The target is protein TraM from Escherichia coli: SDQIEELIREIAAKHGIAVGRDDPVLILHTINARLMADSAAKQEEILAAFKEELEGIAHRWGEDAKAKAERMLNAALAASKDAMAKVMKDSAAQAAEAIRREIDDGLGRQLAAKVADARRVAMMNMIAGGMVLFAAALVVWASL

The starting design is an 84-residue minibinder: SNREALMAEIRALRAYQEAFVRAAEGVLRALKAQLRRLEDSGDDSPDTRRKMRNLRQVIRNVTQTIANNEANIGELISLYEMAQ

Predicted complex (target, then binder):
Amino acid sequence: SDQIEELIREIAAKHGIAVGRDDPVLILHTINARLMADSAAKQEEILAAFKEELEGIAHRWGEDAKAKAERMLNAALAASKDAMAKVMKDSAAQAAEAIRREIDDGLGRQLAAKVADARRVAMMNMIAGGMVLFAAALVVWASL
Amino acid sequence: SNREALMAEIRALRAYQEAFVRAAEGVLRALKAQLRRLEDSGDDSPDTRRKMRNLRQVIRNVTQTIANNEANIGELISLYEMAQ
Repeated sequence: SDQIEELIREIAAKHGIAVGRDDPVLILHTINARLMADSAAKQEEILAAFKEELEGIAHRWGEDAKAKAERMLNAALAASKDAMAKVMKDSAAQAAEAIRREIDDGLGRQLAAKVADARRVAMMNMIAGGMVLFAAALVVWASL
Repeated sequence: SNREALMAEIRALRAYQEAFVRAAEGVLRALKAQLRRLEDSGDDSPDTRRKMRNLRQVIRNVTQTIANNEANIGELISLYEMAQ
């Protein structure tokens, strides 16, 4: 009824057999072969003993599996918690650095654009002014 | 480094603009001196009146040229202060 039981059921459903884990099919096959060799009364006695051993094995396997699953889950949760904390810390640092760089690049681009505009205006003003000064020199010369 | 390059470019542009203004001011002084000589001559011929009219027009044009370049210098000073 807990996560361990759901995991076991999910594995069985995906593989279609539970045999490859602990080989209870081999145990059952051995018991069945022996039962077929014995009389009816003895077969019932052996089956009852086998049932008791299977219940004991299932209990031990259940407790061992539960303990293993709990250890694996706790280790996975601890590792996931540590990994998530590291990822979040690294991601926040990378985001802060990316934001700072974008702001610096944007301010630098804006200043460079303003300087380029000022250069273009200065060049146009000096070229136009040079033409005016040349015209002025011609007028002075012609007025002599 | 990039900031320093921009500041150096601003300084160079300002120096060129200031040198241009000084040259234009020299031309303006020469224009005004020539106009004054024609005015003091007392010559009222149509030819002299045309020369004085042309000089006055060019004086206005050079004065505007100086004002335009001085405004540009003001913008370069502002950009230099922002880059610091």

The site is a helical stretch at the target's C-terminal end, from about L111 to S143. Small residues (A122, G129, A136) are interspersed with larger hydrophobic ones (V115, M126, L133, V140), while R119, N125 and S143 offer polar groups. The structures here, like every gain, loss and tie, come from computation and not from measurement.

## Round 1: Q17→L

The Q17→L variant seems, by prediction, to bind less strongly than the running best, which is the starting design. This replacement trades a polar amide in binder helix 1 for a branched hydrocarbon. Neither version can be placed reliably on the target, so contacts cannot explain the drop.

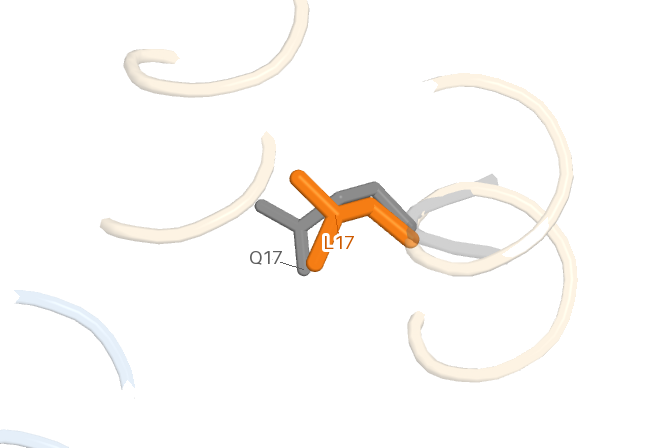
Q17→L, with the old side chain gray and the new one orange; target residues, blue in close-ups, are too distant to appear here. In every panel, a dashed line is a polar contact in that particular model; the text goes by what most predictions agree on, which may be fewer bonds.

## Round 2: N72→Y

Were the binder to take on N72→Y, the expected result would be a loss of binding. A large aromatic ring replaces a small amide in helix 2. It may be hard to accommodate, but with both poses uncertain, that is only a guess.

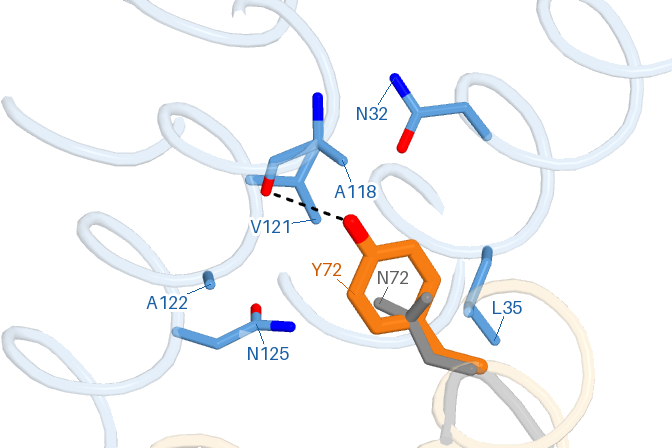
N72→Y, with target residues including A118, V121, A122 and N125.

## Round 3: L6→I

Here's what L6→I does in the model: it leaves affinity about the same. Leucine and isoleucine are hydrophobic isomers, which may be why this helix 1 position accepts either. The pose remains unsettled, and the running best keeps L6.

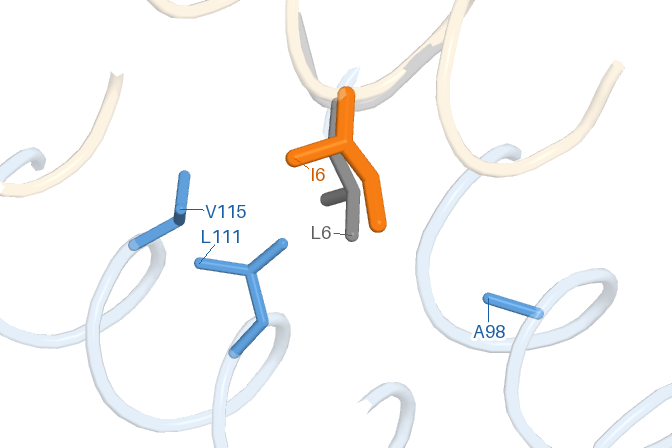
L6→I, with target A98, L111 and V115.

## Round 4: N72→P

If we introduce N72→P, we can expect looser binding. There are no dependable contacts to compare. Proline lacks the backbone NH needed for helical hydrogen bonding, however, so it plausibly distorts helix 2.

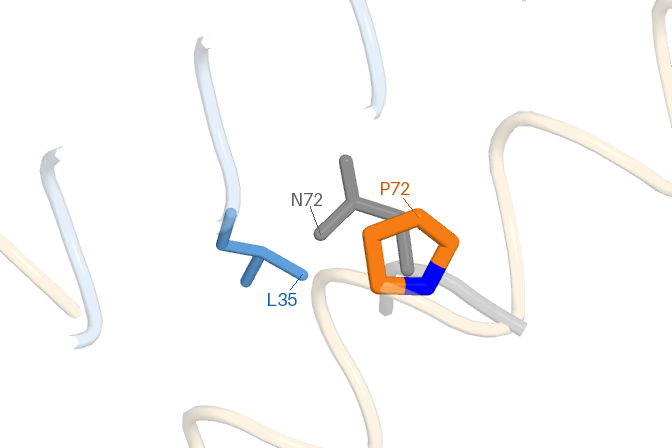
N72→P, with target L35.

## Round 5: L13→D

With L13→D, predicted affinity decreases. Again, neither binder has a clear position on the target. Aspartate is a poor helix former and costly to bury, so it could weaken helix 1 or spoil a hydrophobic surface that leucine supplies.

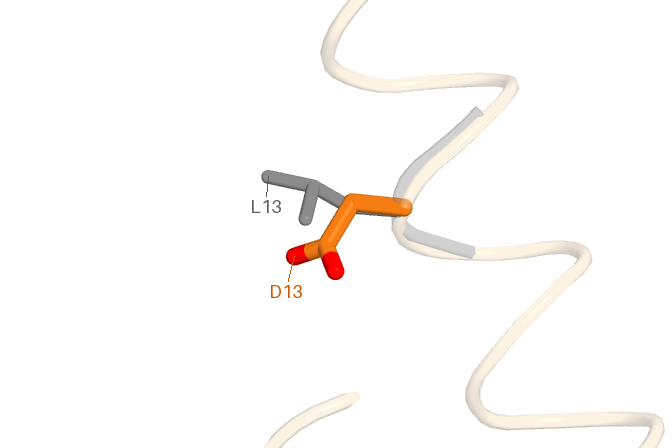
L13→D, with no target residue near enough to draw.

## Round 6: Q17→M and T65→A

Q17→M with T65→A on this target: a predicted impairment. Each helix loses a polar side chain, taking flexible methionine in helix 1 and small alanine in helix 2. The poses are too uncertain to interpret, and neither replacement can be blamed alone.

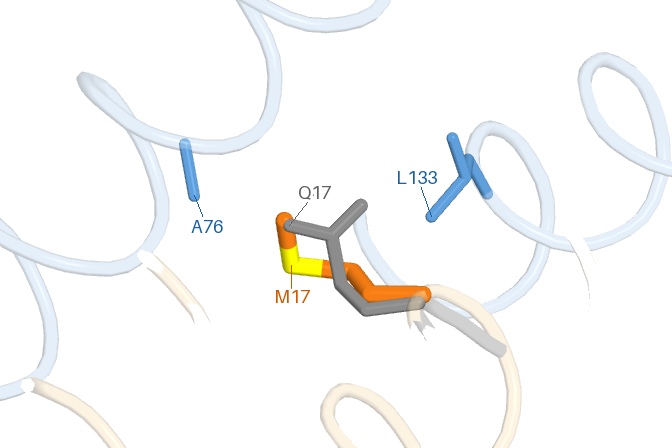
Q17→M, with target A76 and L133.

## Round 7: V62→W and N69→W

It seems from the modelling that the variant with V62→W and N69→W binds less strongly than the running best. These positions lie two turns apart on the same face of helix 2. Two tryptophans may overload that face, though no reliable pose confirms it.

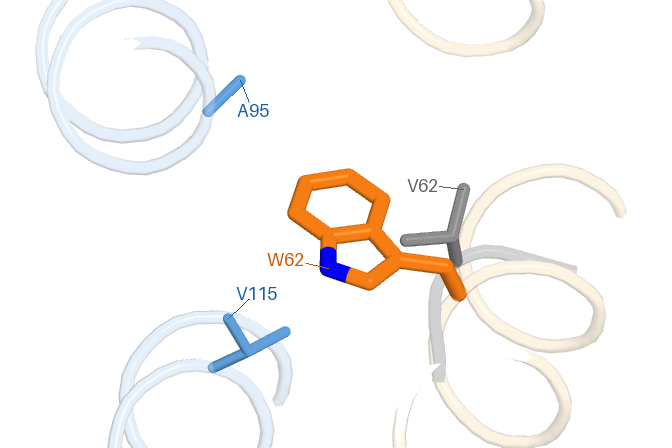
V62→W, with target A95 and V115.

## Round 8: F20→T

Were we to make F20→T, computed binding would weaken. Helix 1 gives up a broad aromatic surface for a small, partly polar one. Lost hydrophobic packing is a reasonable suspicion, but neither complex is defined well enough to check. The starting design is still the running best.

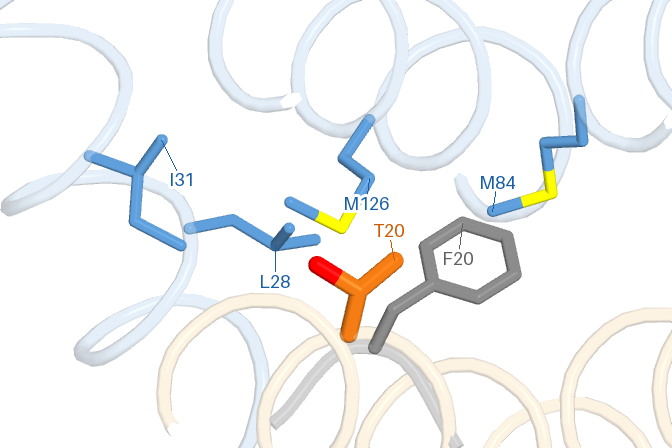
F20→T, with target L28, I31, M84 and M126.

## Round 9: Y16→E and N61→D

Here's what Y16→E and N61→D do together: they raise predicted affinity slightly. The binder now has a pose worth interpreting, in which E16 on helix 1 grazes target M126 and D61 on helix 2 just reaches target V132.

Such faint contacts between acidic and hydrophobic side chains don't explain the gain. The added charges might favor turning these edges toward water, helping to orient the binder, but neither replacement is tested alone. Both carry forward.

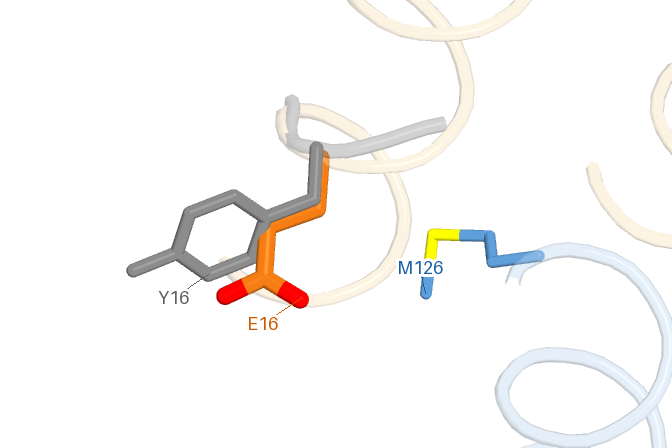
Y16→E, with target M126.

## Round 10: Q17→V

If we introduce Q17→V, the prediction is much tighter binding. In the running best, Q17 rests against target A122, whereas V17 lies against M126. Over on helix 2, binder N72 also gains a hydrogen bond to target N125.

A compact hydrocarbon is a natural partner for methionine and avoids the cost of burying an amide. Hydrophobicity alone may not be the explanation, since leucine fares worse in round 1, as does methionine alongside T65→A in round 6. Valine's shorter shape may fit better, although those variants also lack E16 and D61. V17 joins the running best.

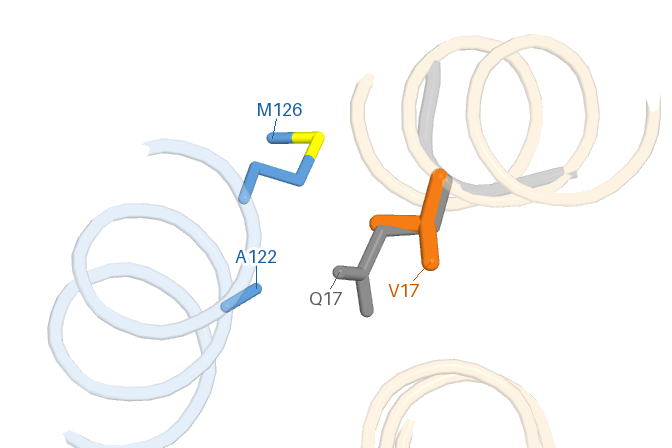
Q17→V, with target A122 and M126.

## Round 11: N69→L

In the event of N69→L, affinity is expected to decrease. N69, on helix 2, only brushes target N125 and M126, while leucine sits firmly against N125. Elsewhere, binder F20 loses target G130, binder Q34 loses its hydrogen bond to the S143 backbone, and binder E9 leaves V115 for Q94. Binder N2 picks up packing and a hydrogen bond with target R101.

Changes at both ends suggest that the whole binder shifts, perhaps because leucine is a poor partner for the polar N125. We keep N69.

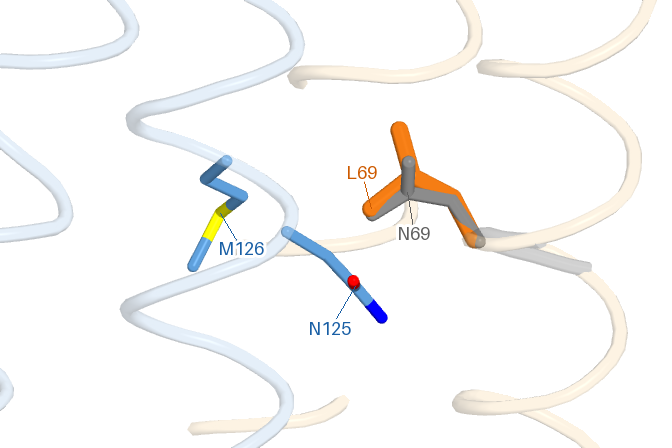
N69→L, with target N125 and M126.

## Round 12: V58→A

V58→A on this target: a predicted improvement. Valine at this helix 2 position contacts target A136 and V139. Alanine retains only A136, but binder L55, one turn away, now reaches target V140.

The smaller side chain probably lets the helices settle closer, and alanine's strong preference for helices may help too. Giving up one contact can evidently make room for another. A58 carries forward.

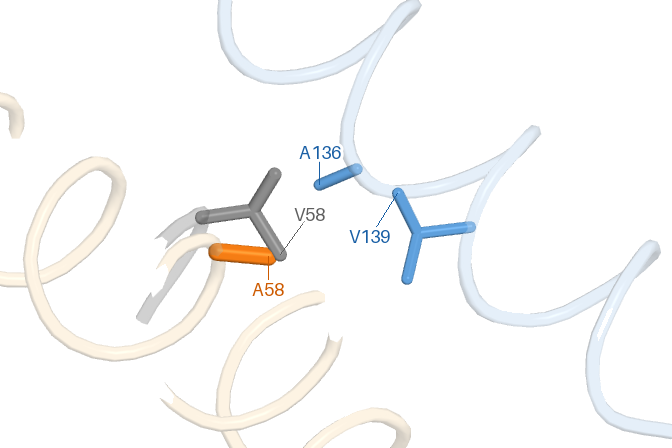
V58→A, with target A136 and V139.

## Round 13: N54→I and M82→Y

The variant with N54→I and M82→Y appears in the model to bind less strongly than the running best. Locally, both helix 2 replacements add contact. I54 presses against target V139, which N54 only skims, and Y82 keeps methionine's contact with target L111 while adding K114. Binder A83 also meets L111.

However, binder E9, L55 and A58 lose their packing against target R119, V140 and A136, respectively. The added bulk may prop the binder away from the target, though we can't say which replacement is responsible. Neither is kept.

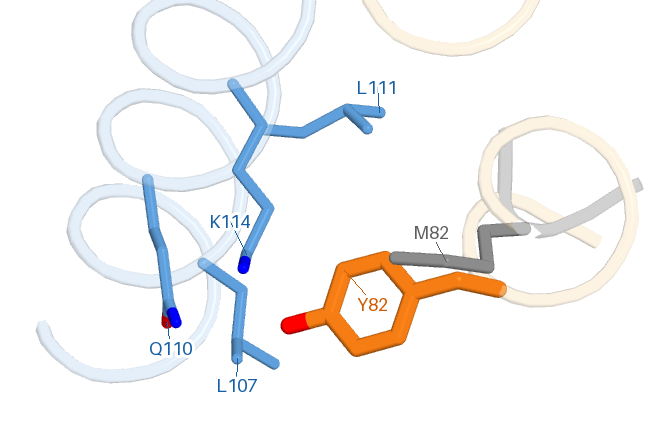
M82→Y, with target L107, Q110, L111 and K114.

## Round 14: I10→Y

Were the binder to take on I10→Y, the result would be a large loss of predicted binding. I10, on helix 1, nestles against target V115, whereas tyrosine finds no stable partner on the target. Its binder neighbors suffer too: L6 loses packing with target V115, E9 with R119, and L13 with A122.

New contacts from binder M82 to target K114 and from A83 to L111 don't compensate. The ring is probably too large for this spot and lifts the start of helix 1 away. I10 stays.

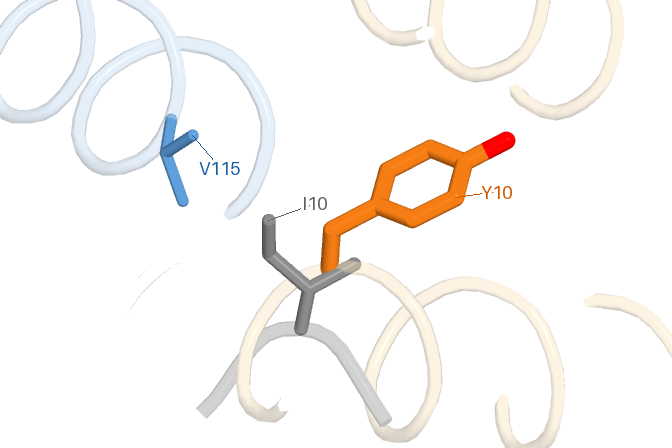
I10→Y, with target V115.

## Round 15: A58→I

Here's what A58→I does: it lowers computed affinity. Isoleucine reaches target A135 and V139 as well as alanine's partner, A136. Yet binder L55 loses V140, E9 loses its packing with R119, and N72 loses its hydrogen bond to N125.

Both valine and isoleucine thus trail alanine here, and both lack the L55 contact with V140. That supports the inference that a branched side chain at position 58 acts as a wedge. A58 stays.

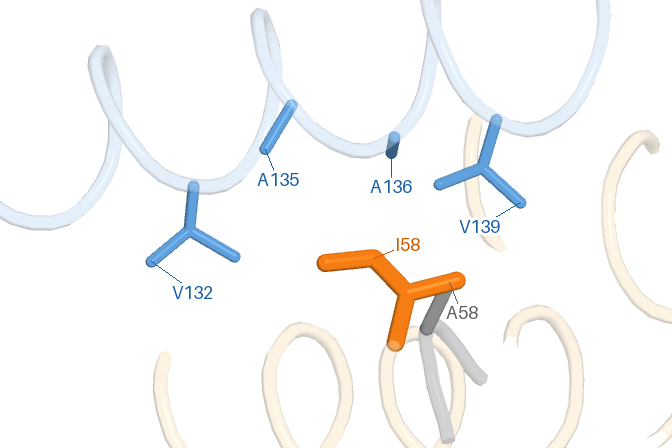
A58→I, with target V132, A135, A136 and V139.

## What this target wants

The overall best is the round 12 design, carrying Y16→E, Q17→V, V58→A and N61→D: SNREALMAEIRALRAEVEAFVRAAEGVLRALKAQLRRLEDSGDDSPDTRRKMRNLRQAIRDVTQTIANNEANIGELISLYEMAQ

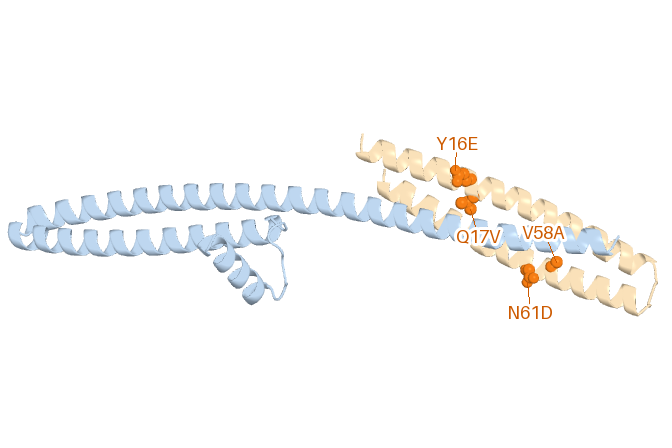
The final complex, with the target pale blue, the binder pale orange and side chains that differ from the start as orange spheres.

This design is predicted to bind far better than the start, with moderate confidence in its interface.

The predictions favor two binder helices laying a hydrophobic strip along the target helix. On helix 1, aliphatic L6 and I10 cover target V115, L13 meets A122, and compact V17 meets M126. Aromatic F20 spans target M126, G129, G130 and L133, while A24, V27 and L31 extend the strip toward V140. On helix 2, a small residue at 58 suits target A136 and appears to let L55 reach V140. Binder V62, T65, L79 and M82 contact target L133, G129, V115 and L111, respectively.

Polar side chains match the target's polar groups: binder E9 forms a salt bridge with R119, N72 hydrogen-bonds to N125, and Q34 to S143. Acidic residues at binder positions 16 and 61 are slightly favored as a pair.

The predictions disfavor tyrosine at binder position 10 especially, along with aspartate at 13, threonine at 20, branched residues at 58, leucine at 69, and proline or tyrosine at 72. Paired bulky replacements at 62 and 69, or at 54 and 82, also fare worse. Overall, they favor side chains that preserve contact along the whole site over those that add it at one spot.